Interviewer: A phenylalanine, the second of two in a row, ends a helix at this site. It belongs to our target, a DUF2924 domain-containing protein from Methylobacterium, and the binder is a nanobody.

The target sequence: PSQGLTPRTQLVREHAGQVHSVTVLADGFAWQGRTFTSLSKVARAITGTRWNGPRFFGLRDKPAVSSGGGRS

The starting nanobody, numbered sequentially: QVQLVETGGGLVQAGGSLRLSCAASGNALSTYNMGWFRQAPGKQRELVAAILRNGTLIYADSVKGRFTISRDNTKGSVYLQMNSLKPEDTAVYYCAAGFRVEEIENVKYWGRGTQVTVSS

Predicted starting complex, target first:
Amino acid sequence: PSQGLTPRTQLVREHAGQVHSVTVLADGFAWQGRTFTSLSKVARAITGTRWNGPRFFGLRDKPAVSSGGGRS
Amino acid sequence: QVQLVETGGGLVQAGGSLRLSCAASGNALSTYNMGWFRQAPGKQRELVAAILRNGTLIYADSVKGRFTISRDNTKGSVYLQMNSLKPEDTAVYYCAAGFRVEEIENVKYWGRGTQVTVSS
Repeated sequence: PSQGLTPRTQLVREHAGQVHSVTVLADGFAWQGRTFTSLSKVARAITGTRWNGPRFFGLRDKPAVSSGGGRS
Repeated sequence: QVQLVETGGGLVQAGGSLRLSCAASGNALSTYNMGWFRQAPGKQRELVAAILRNGTLIYADSVKGRFTISRDNTKGSVYLQMNSLKPEDTAVYYCAAGFRVEEIENVKYWGRGTQVTVSS
């Protein structure tokens, strides 16, 4: 499910000189006419590498990846 | 302690355009997610657009394709370009800083708001 984003909300992120638009769906995410079950899968499709999807899109307010213990 | 000052609101005919500006003090643009919310009479305050610290843009369905959020880190300002305005866009528009996209009740700083009125 979305990270608190309402359906049909648009996320726009530039990566490697290309602008990517993602639409939040009730049960997933749409990018380039494809549907995905998570933002991490969208980020992987965009970059070709594994990402924490919410972090890739900047949805995390705190540096969760730098924490070794359950901080959010 | 961040102060947010909105300018650019006003009365405009349907189909017209307005550009809102939010001057933010301190290091707000580098520290916080920034955004525009709006509240029409009798309705809940809703997110219109956000520009996150990493540059990601977020648009509500009702405004995508018509509104563009941007920022100027040198001036410490965030902008909302509003095109193809409709009467349903009539609301008080608030600049906001320090929120999670999903938790608007946790906004750290609000501006005082600027009225946008779109006549038919």

How do they meet?

Designer: All structures and binding changes here are computed, not measured in a lab. That phenylalanine is the target's F57, and T56 in the binder's CDR2 rests against it. The binder's L57 and Y59 form backbone hydrogen bonds with V12 and Q10 on a target strand, while CDR3 reaches target Q3, L5 and L59. Each variant is compared with the baseline, the best design so far.

Interviewer: With R53Y and L57M in CDR2, does the nanobody bind more tightly or more loosely?

Designer: Neither; it is predicted to bind about as well. R53 only grazes target D61, whereas tyrosine lies against target G58 and K62. M57 keeps the backbone bond to target V12 and adds side-chain packing there. The extra contact brings no clear gain, so the baseline stays.

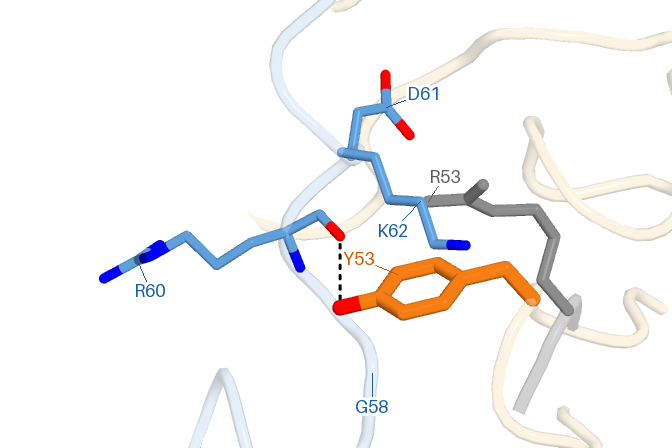
R53Y near target G58, R60, D61 and K62, with the old side chain gray, the new one orange and target residues blue. Here and below, any dashes link polar atoms that lie close in one sampled model; the description keeps to bonds found in a majority of the models.

Interviewer: Suppose CDR2 carries L52M. Is it a poorer binder?

Designer: No, about as good in the prediction. Leucine touches target G58 and L59, methionine only G58, while binder T56 picks up target R13. It looks like an even trade, and it is not kept.

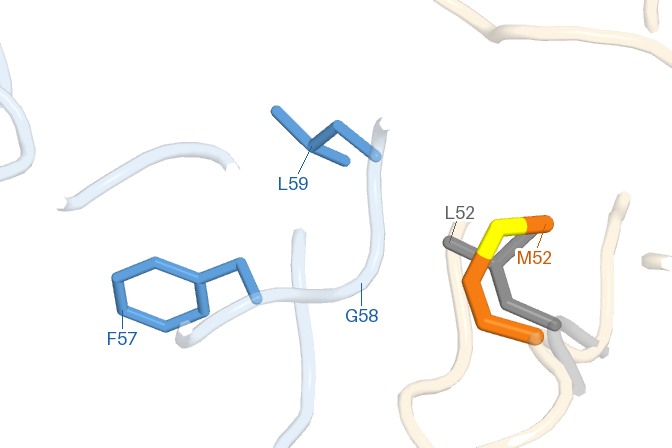
L52M beside target F57, G58 and L59.

Interviewer: Does L57M, together with F99I in CDR3, leave affinity intact?

Designer: Predicted affinity actually increases. M57 again packs against target V12. F99 has no stable contact, but isoleucine meets target P63, a suitable nonpolar partner. Target L5 also exchanges binder V101 for I58 and E102. Neither substitution is tested alone, so they share the credit and both enter the baseline.

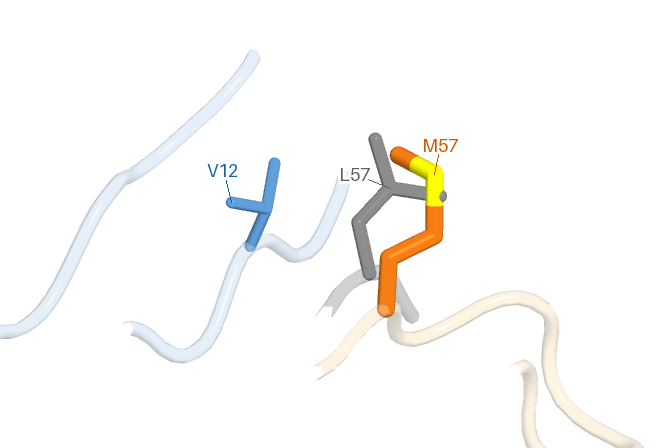
L57M beside target V12.

Interviewer: Do R53L and T56R in CDR2 undermine what the baseline does well?

Designer: Yes, severely: the prediction no longer settles on a reliable complex. In this baseline R53 forms a salt bridge with target D61, which leucine cannot make. T56 packs against target F57 and hydrogen-bonds to its backbone, where a long arginine may not fit. Either could be responsible, and both are dropped.

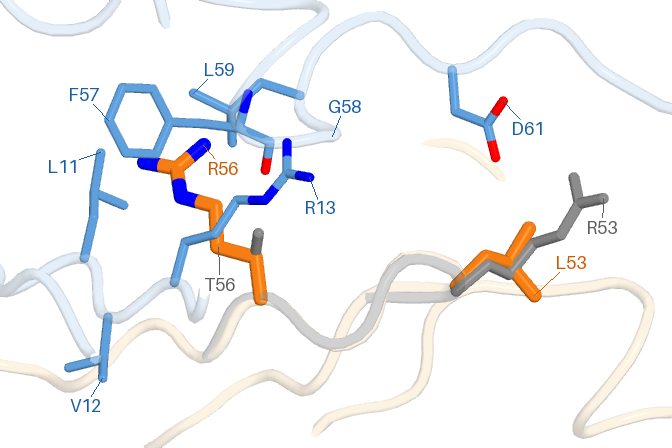
R53L and T56R laid onto the earlier design's pose, near target V12, R13, F57, G58 and D61.

Interviewer: Does N33D in CDR1, with Y59W in CDR2, strengthen binding?

Designer: No, predicted binding is far weaker, with no trustworthy placement. N33 only brushes target G58, and aspartate would bring a negative charge there. Y59 pairs with the backbone of target Q10 and packs against Q10 and V12, an arrangement tryptophan might crowd. The effects cannot be separated, and neither is kept.

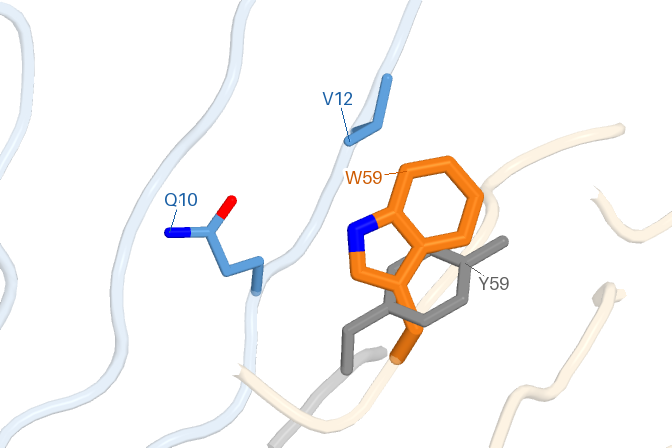
Y59W beside target Q10 and V12.

Interviewer: Is binding tighter or looser with N54R in CDR2?

Designer: Looser, in the prediction. Asparagine hydrogen-bonds to the backbone of target F56. Arginine gives that up for packing and a salt bridge with target D61. The short polar contact seems worth more than the charge pair, so N54 stays.

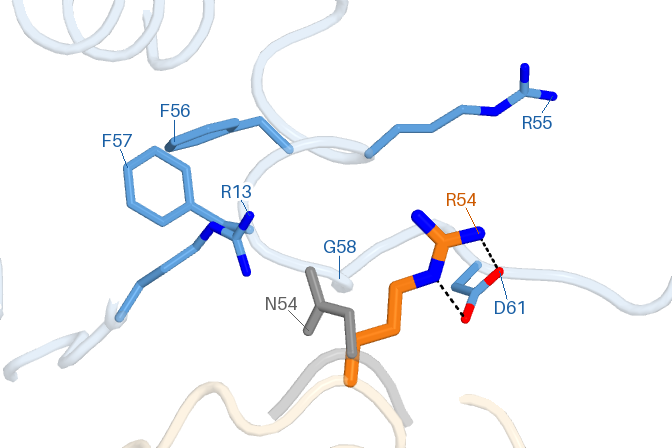
N54R near target R55, F56, F57 and D61.

Interviewer: Suppose L52M is made on the present baseline. Does it become a poorer binder?

Designer: No, a better one is predicted. This time methionine retains both target G58 and L59. CDR3 also engages target R60, with R100 packing against it and E102 and E103 forming salt bridges, although binder I58 loses target L5 and I99 loses P63. The value of this flexible side chain apparently depends on the surrounding substitutions. M52 joins the baseline.

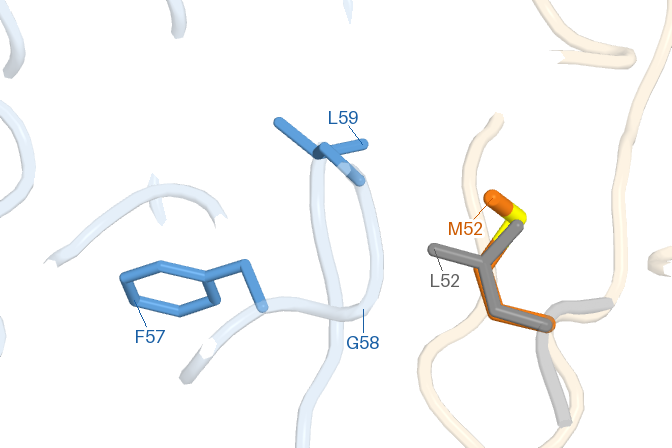
L52M beside target F57, G58 and L59.

Interviewer: Does T56N in CDR2 leave affinity intact?

Designer: No, predicted affinity drops sharply, and no dependable binding arrangement emerges. Threonine packs against target R13 and F57 while bonding to the F57 backbone. Asparagine is polar too, but its larger, flat amide probably cannot reproduce the fit of a compact hydroxyl side chain. T56 remains.

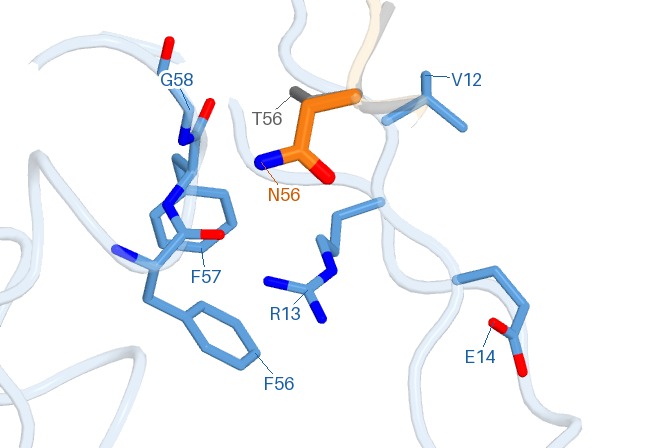
T56N laid onto the earlier design's pose, near target R13, F56 and F57.

Interviewer: Does E102W in CDR3 undermine the baseline?

Designer: No, it is predicted to build on it. Glutamate touches target L5 and makes a salt bridge with R60. Tryptophan packs against target L5 and L59 and hydrogen-bonds to the Q3 backbone. Binder R100 also bonds to Q3, leaving the like-charged target R60, and I58 regains L5, though M52 loses L59. A broad ring plausibly suits those leucines better than a charge does. W102 is carried forward.

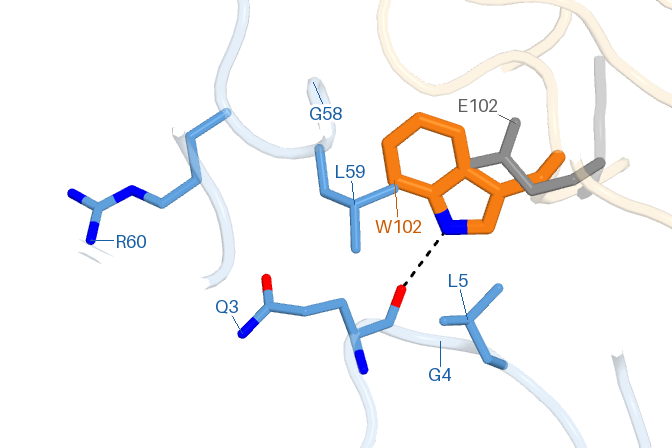
E102W near target Q3, L5, L59 and R60.

Interviewer: Does I58L in CDR2 strengthen binding?

Designer: No, predicted binding stays about the same. Isoleucine touches target L5 and L11, while leucine touches L11 and L59. Either shape seems to serve this hydrophobic patch, and the baseline keeps I58.

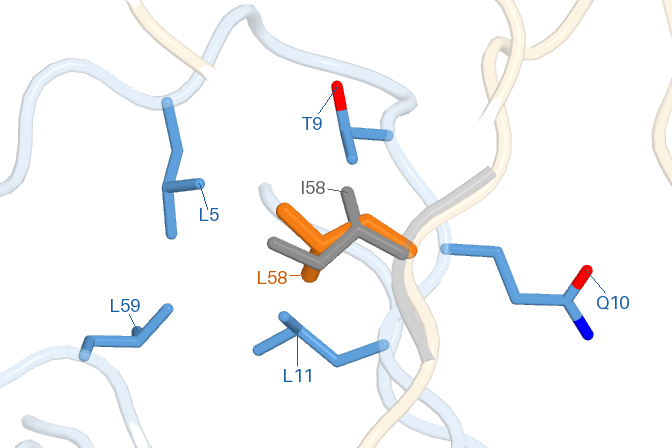
I58L among target L5, L11 and L59.

Interviewer: What about N54R with T56S in CDR2: tighter or looser?

Designer: The prediction is looser. Serine preserves threonine's packing with target R13 and F57 and its bond to the F57 backbone. R54 again loses the bond to target F56, and now sits near the positive target R55. Since N54R alone also lowers predicted binding, it is the likelier cause, though serine is untested by itself. Neither is adopted.

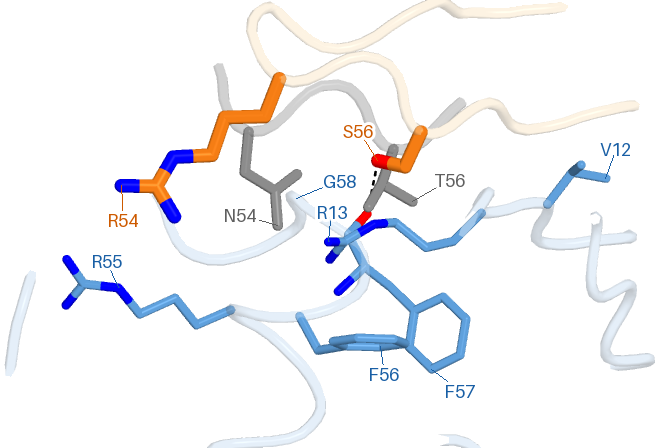
T56S and N54R near target R13, R55, F56 and F57.

Interviewer: Suppose CDR2 has I58P. Is that a poorer binder?

Designer: Yes, it is expected to be poorer. Proline keeps target L11 but loses L5, without reaching L59 as leucine does. Its ring also constrains the backbone between binder residues 57 and 59, which may disturb their pairing with the target strand. I58 stays.

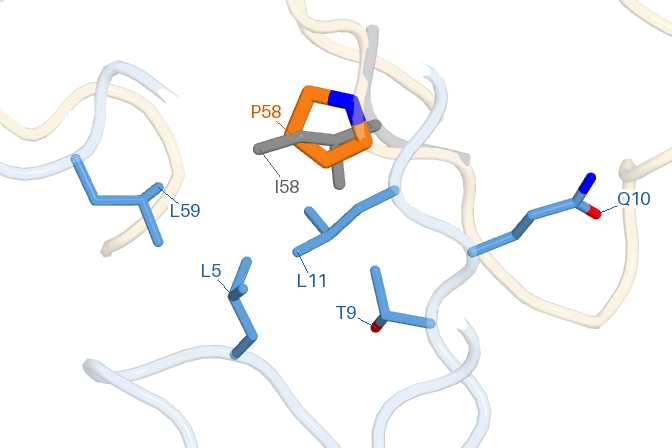
I58P near target L5, L11 and L59.

Interviewer: Does G55L in CDR2 leave affinity intact?

Designer: Yes, predicted affinity is intact. Glycine and leucine alike make only glancing contact with target V12, so the added bulk seems to find little to engage. The baseline is unchanged.

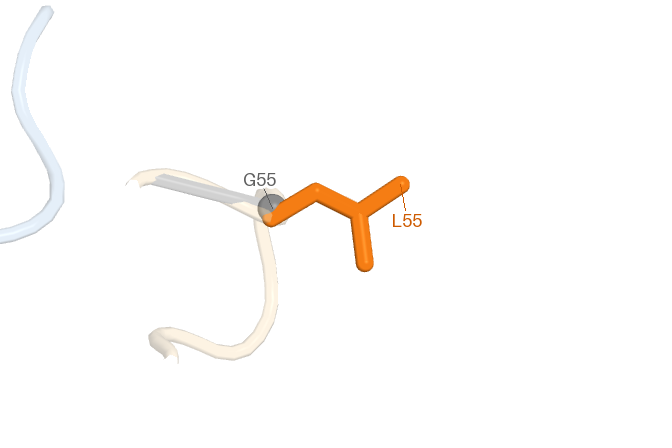
G55L, with no target residue close enough to be drawn.

Interviewer: Does Y59F in CDR2 undermine the baseline?

Designer: No, it keeps pace in the prediction. Both residues make the backbone bond with target Q10 and pack against V12. The tyrosine hydroxyl appears dispensable, but removing it gains nothing, so Y59 stays.

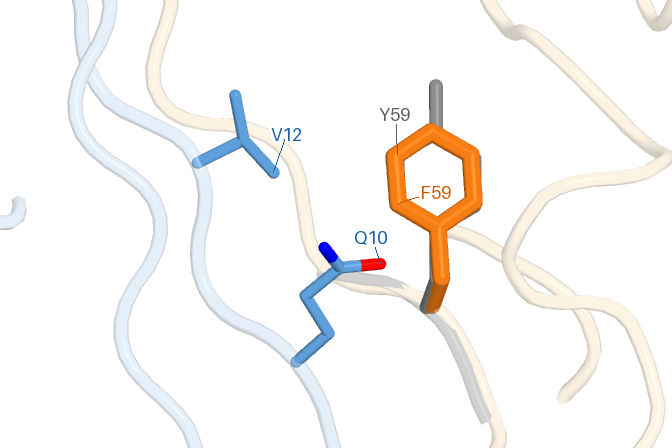
Y59F beside target Q10 and V12.

Interviewer: Does Y59F strengthen binding when joined by N33P in CDR1?

Designer: No, computed binding is about the same. F59 again matches tyrosine's contacts. N33 skims target G58 and D61, and proline skims only D61. Position 33 looks peripheral, which casts some suspicion on tryptophan in the N33D and Y59W variant, though aspartate's charge remains a possible cause. Neither substitution is kept.

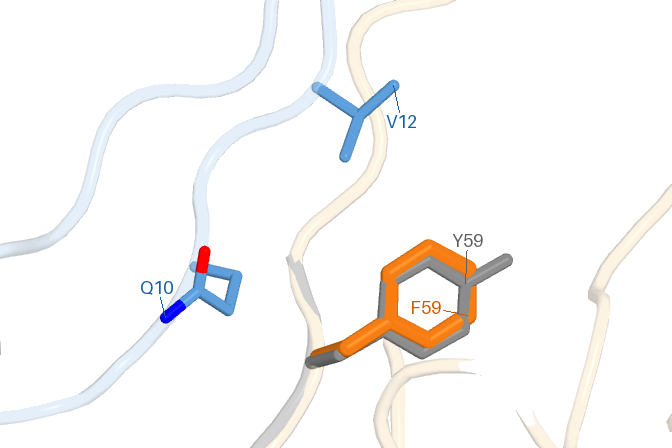
Y59F beside target Q10 and V12.

Interviewer: With L29V in CDR1 and I99W in CDR3, is binding tighter or looser?

Designer: Neither; the two designs are predicted to bind about equally. Leucine and valine at 29 both lack a lasting target contact. I99 touches target P63, and tryptophan extends over D61 and K62 as well. The contacts do not explain why that wider coverage brings no gain. The baseline stands.

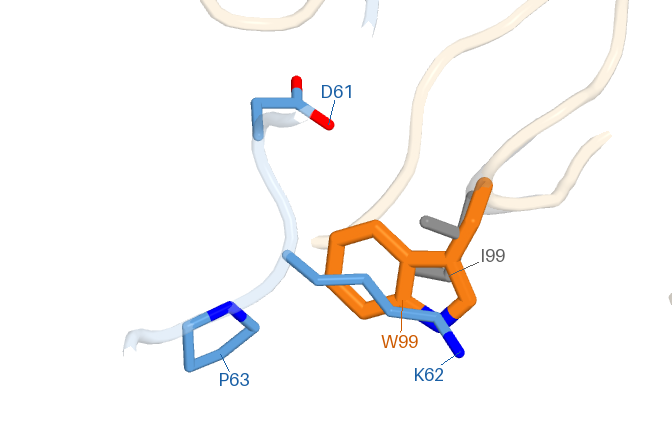
I99W beside target D61, K62 and P63.

Interviewer: Which design comes out best overall?

Designer: The one carrying L52M, L57M, F99I and E102W. It is predicted to bind far better than the start, with a confidently modelled interface.

Its sequence: QVQLVETGGGLVQAGGSLRLSCAASGNALSTYNMGWFRQAPGKQRELVAAIMRNGTMIYADSVKGRFTISRDNTKGSVYLQMNSLKPEDTAVYYCAAGIRVWEIENVKYWGRGTQVTVSS

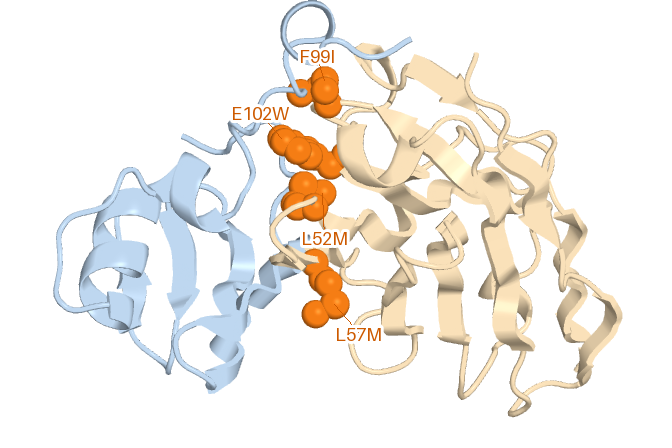
The final complex, with the target pale blue, the binder pale orange and side chains that differ from the start as orange spheres.

Interviewer: What does this target want from a binder?

Designer: The predictions favor a CDR2 that pairs with the target strand through the backbones of 57 and 59. Methionine at 57 and tyrosine or phenylalanine at 59 cover target V12, while isoleucine or leucine at 58 meets L11. Alongside, the binder's framework D61 forms a salt bridge with target R8, and its K64 packs against Q10, though neither is varied.

At the target helix they favor small polar side chains, N54 and T56, bonding to the backbones of F56 and F57. Nonpolar residues complete the interface: M52 against target G58, I99 against P63, and W102 across L5 and L59.

The predictions argue against arginine at 54, asparagine at 56 and proline at 58, and against the pairs R53L with T56R and N33D with Y59W. Extra bulk at 55 or 99 shows no benefit. Above all, they favor preserving the hydrogen bonds to the target's backbone while covering its leucine patch.